# Tuning a minibinder against ribosomal protein uS17

The target is the bacterial small ribosomal subunit protein uS17.

Target sequence: MAETREGQANPSSRRRPAVKQGVVDSISGAKTVRVVVNELVRHRLYGKYVRRRSRFLVHDPKSEAKVGDVVQIAPCRPMSKRKTWRLVRVVRAAQAG

Starting minibinder sequence: DEEEEEEEEEKEYYFRIMLEQYVDLAKEVIRDYRRGKIKAEELEDPYEYFEQTLNLMRASDYYNNPQFRDLFRELIEAVEEMKEFIEEAKQ

Predicted complex (target, then binder):
Amino acid sequence: MAETREGQANPSSRRRPAVKQGVVDSISGAKTVRVVVNELVRHRLYGKYVRRRSRFLVHDPKSEAKVGDVVQIAPCRPMSKRKTWRLVRVVRAAQAG
Amino acid sequence: DEEEEEEEEEKEYYFRIMLEQYVDLAKEVIRDYRRGKIKAEELEDPYEYFEQTLNLMRASDYYNNPQFRDLFRELIEAVEEMKEFIEEAKQ
Repeated sequence: MAETREGQANPSSRRRPAVKQGVVDSISGAKTVRVVVNELVRHRLYGKYVRRRSRFLVHDPKSEAKVGDVVQIAPCRPMSKRKTWRLVRVVRAAQAG
Repeated sequence: DEEEEEEEEEKEYYFRIMLEQYVDLAKEVIRDYRRGKIKAEELEDPYEYFEQTLNLMRASDYYNNPQFRDLFRELIEAVEEMKEFIEEAKQ
């Protein structure tokens, strides 16, 4: 008898870096910013989609981000238990002028 | 400068990944609605979320970049579809 349970979830088994978009809420240190990320998640109890707000400490080695900037962040190798995100880019440069 | 070009390519790669994630999620919401797993009024939070997300990305230089045009179109179409379903249910 052929069993194929392992292969039935091919479309949902995609593995990509978890890239997030958020807004810088505050400067937490010389090379660290706090980013507020809004995510859409499915509520397991009610089965509907809800918005979830999360805050992440984000490594910004070039000190590029300012409060109010829209930024992209991605996981990095753990620097500490609380700082596992890195600034990828500033999506909207608040001072591009 | 060769280093600056490599950083730009990395940024484009991450932006593509993020945009693909948004498209996949938006299509999943639509699929859940069409399959009867969620009601039309339960599309309001997803709709507002994606509208806000698109607004943030419209400020990006990448919004008009041809390499992302099809992905943006897919996302915009899904968001418009959510709006249509919501409006139809409200009459």

All structures here, and all verdicts on whether a swap helps, hurts or preserves binding, are computed rather than measured.

## D61P

Given D61P, predicted binding to the target drops. The baseline, meaning the best design so far, remains the starting sequence.

D61 sits in the loop after the binder's second helix, with no steady hold on the target. Proline rests against target R89, but elsewhere binder Y49 stops packing against target N38. Proline restricts the backbone and lacks an amide hydrogen, which may suit this loop poorly.

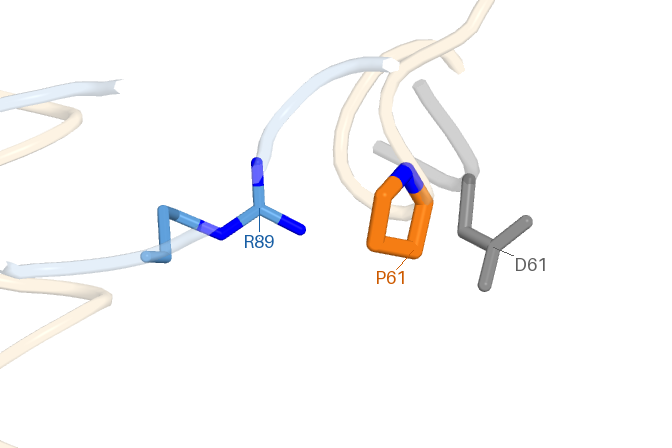
D61P beside target R89, with the old side chain in gray, the new one in orange and target residues in blue. Dashes in these pictures mark polar contacts in a single prediction; the text counts only contacts that most of the models share.

## L25Y and F50Q

When L25Y and F50Q are introduced, the complex is predicted to be far weaker, and the baseline stands.

Binder L25, in the first helix, and F50, in the second, both lie against target L40. With a bulkier tyrosine and a polar glutamine in their places, the candidate cannot be placed reliably on the target. Disruption of this hydrophobic cluster is a plausible cause, though either swap could be responsible.

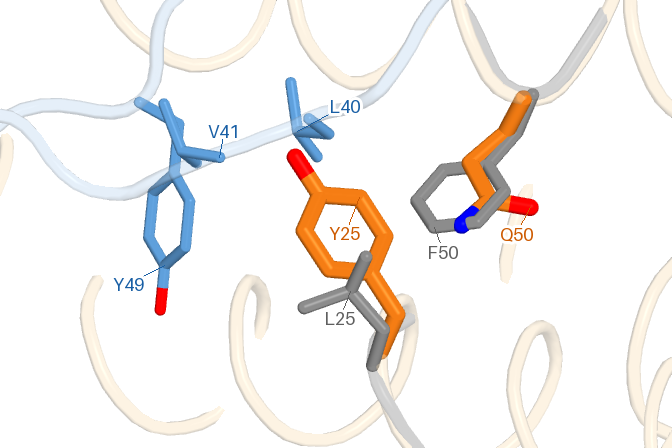
L25Y and F50Q, laid onto the earlier design's pose, near target L40, V41 and Y49.

## I17E and Y62E

Relative to the baseline, I17E with Y62E is likely detrimental to binding, so neither is kept.

In the binder's first helix, I17 touches target R16 and V19; glutamate forms a salt bridge with R16 but leaves V19. Binder Y62, in a loop, lies against target R89, and its replacement adds a salt bridge there. Exposed charge pairs compete with water and may not repay the loss of nonpolar surface.

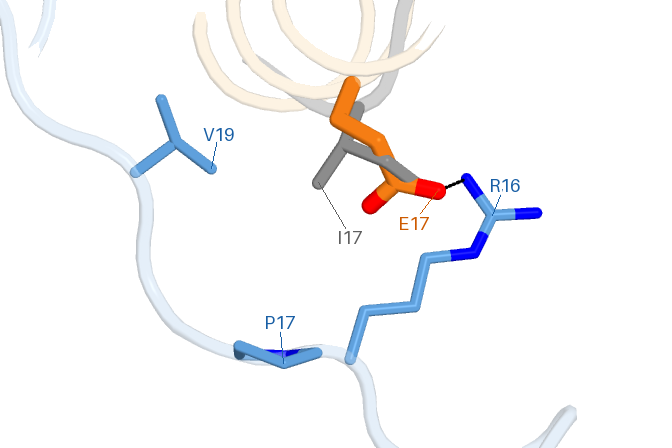
I17E with target R16, P17 and V19.

## M18I and Y22E

The way I read the prediction, M18I with Y22E is a loss for binding, and the candidate is set aside.

Both positions are in the binder's first helix. M18 reaches target V19, Q21 and Q72, whereas isoleucine misses Q21. Binder Y22 only grazes target Q21, and glutamate finds no lasting partner. Along the same helix, E7, Y14 and I17 lose contact with target K62, P17 and R16, respectively. The helix may sit less snugly, but the two swaps' effects cannot be separated.

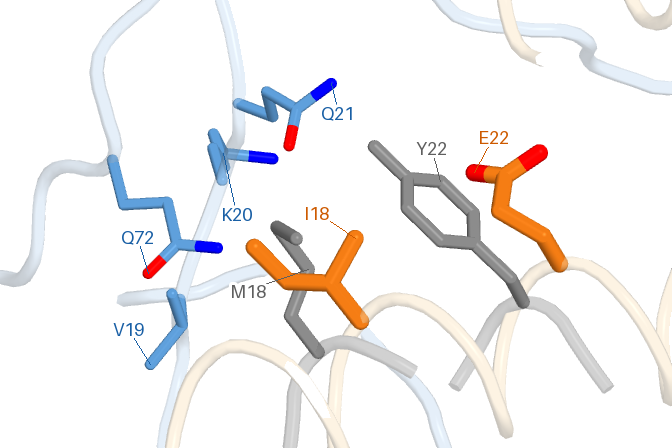
M18I and Y22E near target V19, K20, Q21 and Q72.

## M18L

With M18L, predicted binding rises, and this candidate becomes the baseline.

Leucine keeps methionine's contacts with target V19, Q21 and Q72 and adds K20. It is similar in size but less flexible, so it may fill this patch on the target's strands with less cost in freedom of movement. Unlike isoleucine, it branches away from the backbone, a shape that helices accommodate well.

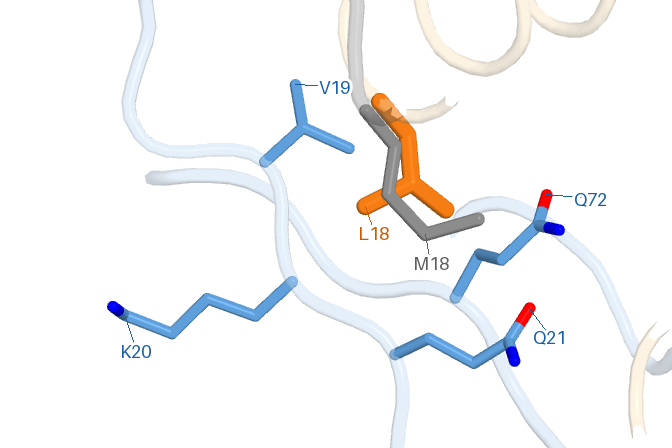
M18L against target V19, K20, Q21 and Q72.

## D45V and L56S

Once D45V and L56S are introduced, the modelled complex is tighter. Both swaps join M18L in the baseline.

In the binder's second helix, D45 at this stage only brushes target Y49 and R51. Valine stays a light contact but extends to target L40 and V50, perhaps suiting these nonpolar neighbors better. Farther along the helix, L56 leans on target V70, while serine instead hydrogen bonds to target Q21. Either swap, or both, could supply the gain.

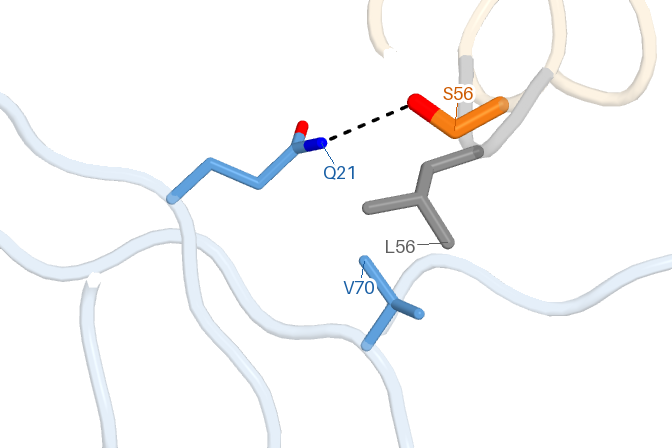
L56S beside target Q21 and V70.

## L18W

L18W is likely to be strongly detrimental to binding, and the baseline keeps leucine.

In the current baseline, binder L18 contacts target V19, K20 and Q72. Tryptophan adds target Q21, and binder M57 comes to rest on target V91. However, hydrogen bonds disappear between binder Q21 and the backbone of target V19, binder S56 and target Q21, and binder S60 and target R89. The large ring probably pushes the surrounding interface out of alignment.

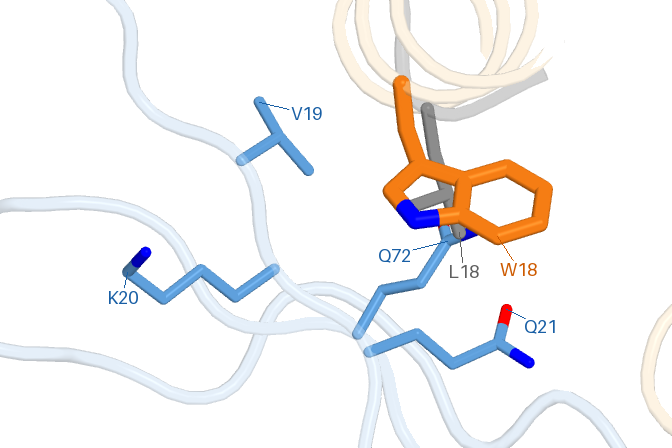
L18W among target V19, K20, Q21 and Q72.

## I17H and L18D

As I see it, I17H with L18D is a large predicted loss, so the baseline is unchanged.

Binder I17 now packs against target P17 and V19, while histidine merely skims target R14, R16 and V19. Aspartate at 18 keeps target V19 and hydrogen bonds to Q72, but gives up K20. Binder F15 also loses target Q72, and binder S56 its bond to target Q21. Polar side chains seem a poor cover for the nonpolar patch around target V19.

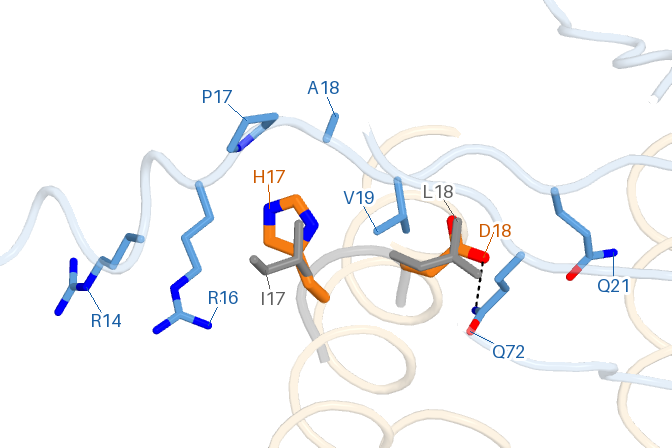
I17H and L18D near target R16, P17, V19 and Q72.

## K11W and L18T

Given K11W and L18T, predicted binding falls sharply, and both swaps are discarded.

In the binder's first helix, K11 just grazes target V88; tryptophan settles against target R89, to which binder Y62 gains a hydrogen bond. Threonine at 18 trades leucine's packing for a hydrogen bond to target Q72. Binder I17 and Q21 both let go of target V19, and binder E7 loses target K62. Threonine may be too small and polar here, although K11W could contribute to the loss.

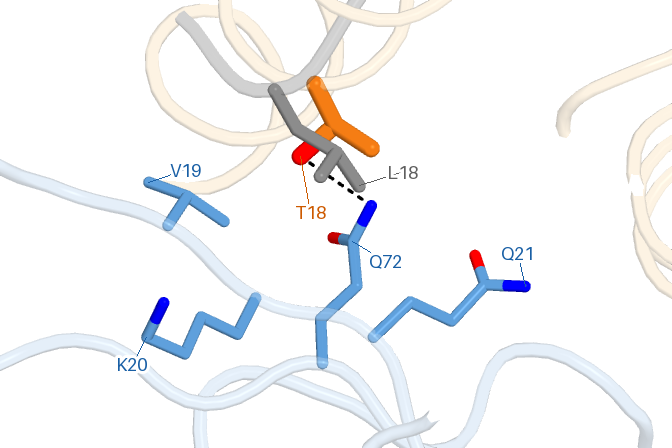
L18T with target V19, K20, Q21 and Q72.

## M57L

When M57L is introduced, the predicted complex is about as tight as before, so methionine stays.

Binder M57, in the second helix, has only glancing contact with target Q21, and leucine is similarly distant from target Q21 and Q72. Exchanging similar side chains at the rim probably changes little. The salt bridge from binder E48 to target R51 disappears without evident cost.

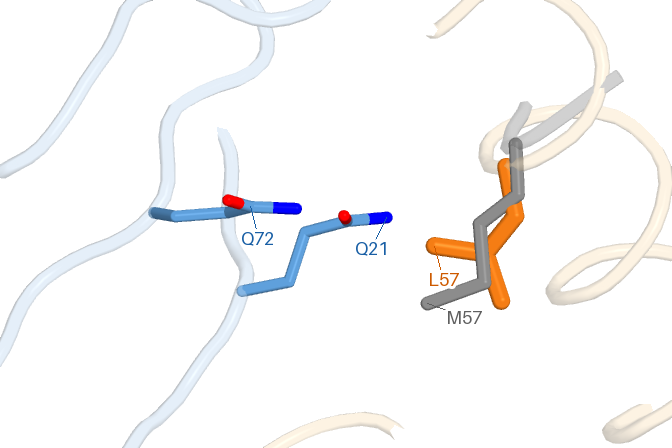
M57L near target Q21 and Q72.

## K11M and K37D

Compared with the baseline, K11M with K37D is likely to weaken binding, and the pair is not adopted.

Methionine at 11 replaces a faint touch on target V88 with packing against target R89. Binder K37, in the loop between the first two helices, lies against target R42 despite their like charges. Aspartate removes that repulsion, but the shorter side chain hardly reaches target R42 or G47. The E48 bridge to target R51 also goes. Lost packing may outweigh the better charge match, though the contacts give no firm explanation.

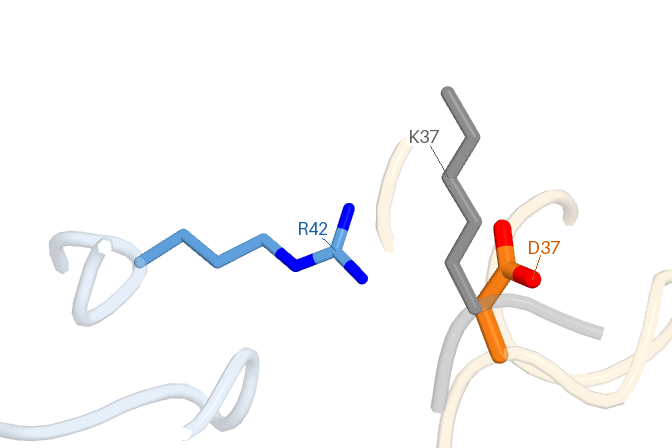
K37D beside target R42.

## A59V

To my eye, A59V is a non-event for predicted binding, and the baseline retains alanine.

At the end of the binder's second helix, A59 makes slight contact with target R92. The larger valine packs against it, while binder E48 again loses target R51. A little extra surface against a flexible loop arginine apparently buys little.

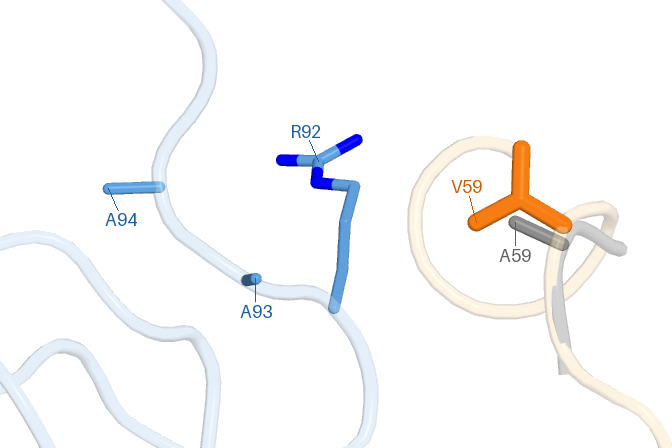
A59V next to target R92, A93 and A94.

## Y14E and V29L

With Y14E and V29L, predicted binding drops steeply, leaving the baseline in place.

Binder Y14 spreads from the first helix across target P17, V19, A74 and V88. Glutamate gains a salt bridge with target R86 but abandons P17 and A74. Later in that helix, leucine at 29 touches target Y49 just as valine does, though binder D32 stops packing against that ring. Binder I17 loses target V19, while binder Y49 and S56 pick up target N38 and V70. Removing the broad aromatic contact is the likelier cause, but neither swap is tested alone.

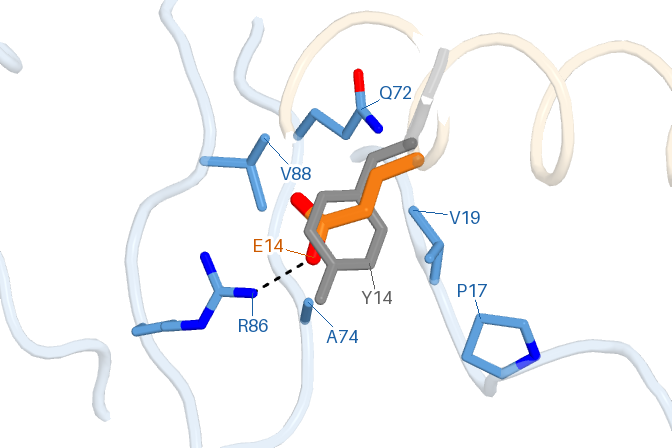
Y14E with target P17, V19, A74, R86 and V88.

## E7A and P46V

When E7A and P46V are introduced, the modelled complex is much weaker, and neither carries forward.

Alanine removes the salt bridge between E7, early in the binder's first helix, and target K62. In the second helix, valine at 46 touches target L40 and Y49, as proline does. Yet binder K37, E48 and F50 lose target R42, R51 and L40, respectively. Proline may set a local backbone shape that valine cannot, although the missing E7 bridge could matter too.

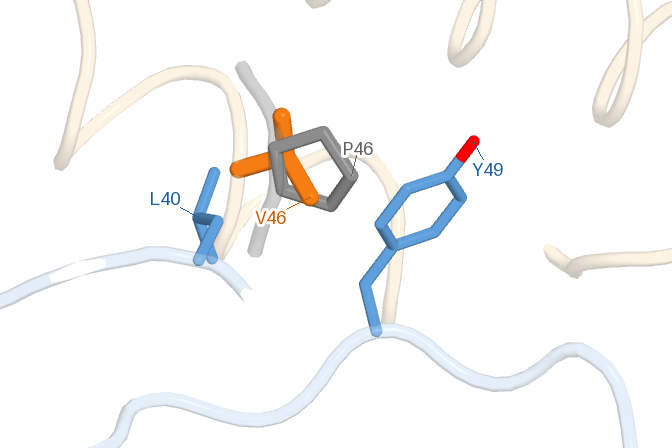
P46V against target L40 and Y49.

## Q21R and Y49R

Q21R with Y49R is likely very detrimental to binding, so the baseline holds.

At binder position 21, in the first helix, arginine preserves glutamine's hydrogen bond to the backbone of target V19. Binder Y49, in the second helix, hydrogen bonds to the backbone of target N38 and packs against E39 and L40; arginine only rests on N38. The lost ring contacts are a plausible cause, as is adding positive charge against an arginine-rich target.

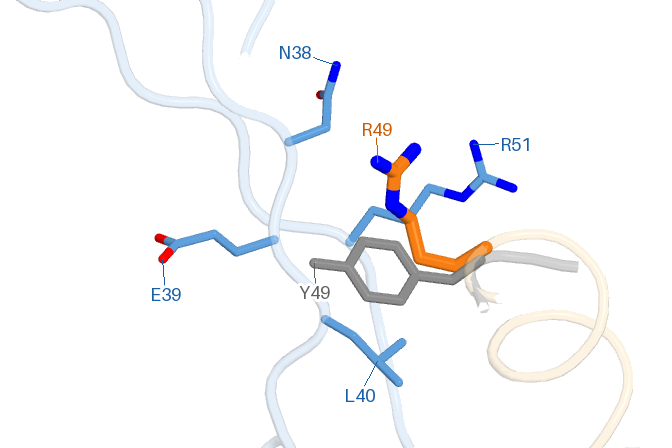
Binder Y49R near target N38, E39, L40 and R51.

## P46L

I read P46L as a major loss for predicted binding, and proline remains in the baseline.

Leucine still touches target L40 and Y49, but binder K37, E42 and E48 lose their contacts with target R42, K48 and R51. This lone swap shows that position 46 matters in the predictions. Together with the valine candidate, it suggests that proline's compact, rigid ring provides a fit that hydrophobicity alone cannot.

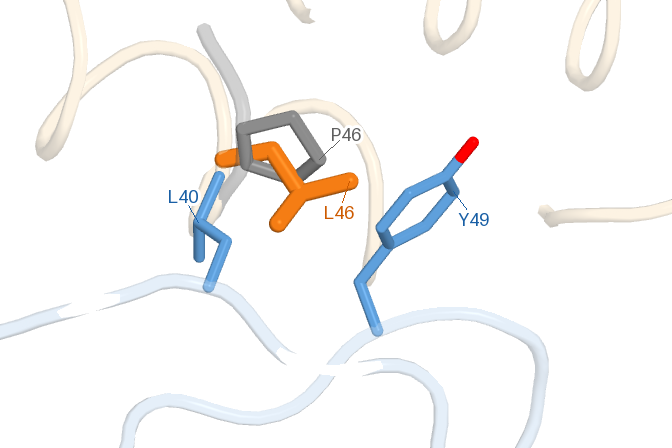
P46L against target L40 and Y49.

## S60D

Given S60D, predicted binding rises, and the swap enters the baseline.

In the loop after the binder's second helix, S60 hydrogen bonds to target R89. Aspartate turns this into a salt bridge and also packs against target V91. Binder A59 and D61 gain backbone-to-backbone hydrogen bonds with target A94 and R92, and binder K11 settles on R89. The new charge pair may hold the loop alongside the target's tail. That apparently outweighs the lost contacts of binder K37 and E48 with target R42 and R51, and binder Y49's lost bond to target N38.

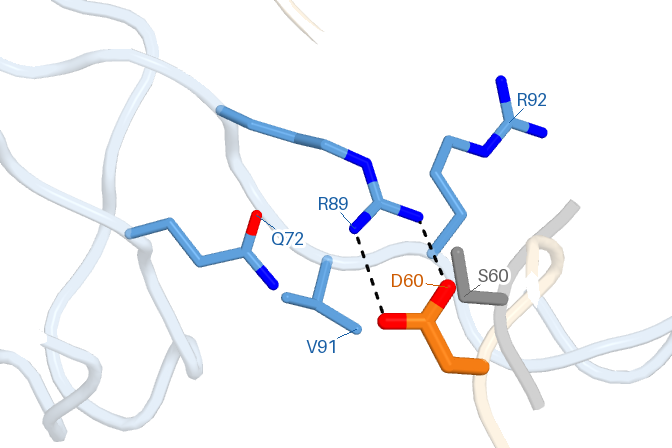
S60D with target Q72, R89, V91 and R92.

## Y49R and F50K

When Y49R and F50K are introduced, the complex is predicted to be far weaker, and the candidate is dropped.

Binder Y49 currently covers target E39, L40 and R51, while F50 also presses on L40. With both rings replaced by positive side chains, no dependable binding arrangement emerges. The pair probably strips nonpolar cover from target L40 and brings like charges close to target R51.

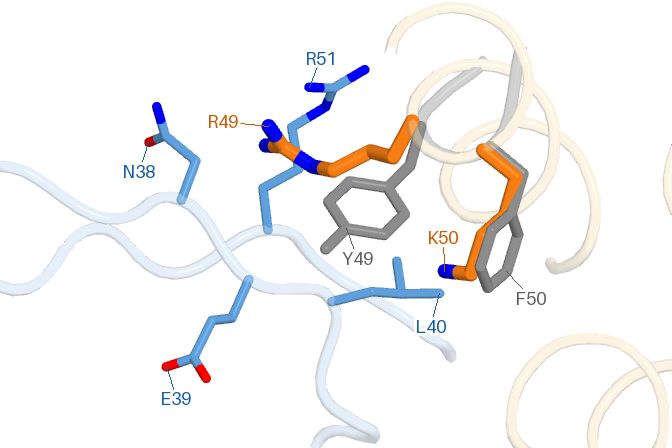
Binder Y49R and F50K, laid onto the earlier design's pose, near target N38, E39, L40 and R51.

## The resulting design

The best design carries M18L, D45V, L56S and S60D. It is predicted to bind far better than the start, with a confidently modelled interface.

Final sequence: DEEEEEEEEEKEYYFRILLEQYVDLAKEVIRDYRRGKIKAEELEVPYEYFEQTLNSMRADDYYNNPQFRDLFRELIEAVEEMKEFIEEAKQ

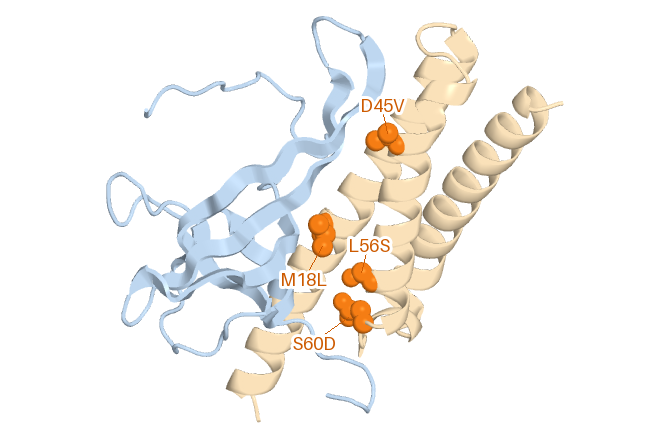
The final complex, with the target in pale blue, the binder in pale orange and the changed side chains as orange spheres.

## What uS17 wants from a binder

The predictions favor nonpolar cover over two patches. Around target V19, they favor an aromatic ring at binder 14, isoleucine at 17 and leucine at 18, where bulky or polar replacements fare badly. Around target L40 and Y49, they favor keeping binder L25, V29, P46, Y49 and F50. The evidence is most direct for positions 18 and 46, since the others change only in pairs.

Around these patches, the favored design offers acidic partners to the target's basic residues: binder E7 to K62, E10 to R86, E20 to R16, D32 to R42 and D60 to R89. Only the D60 swap is shown to help on its own. Binder V45, beside target V50, and S56, bonded to target Q21, are favored as a pair, while positions 57 and 59 tolerate the conservative swaps tried.

The predictions argue against trading nonpolar packing for a salt bridge or hydrogen bond, putting positive charges in place of the rings near target L40, replacing binder P46, or introducing proline at 61.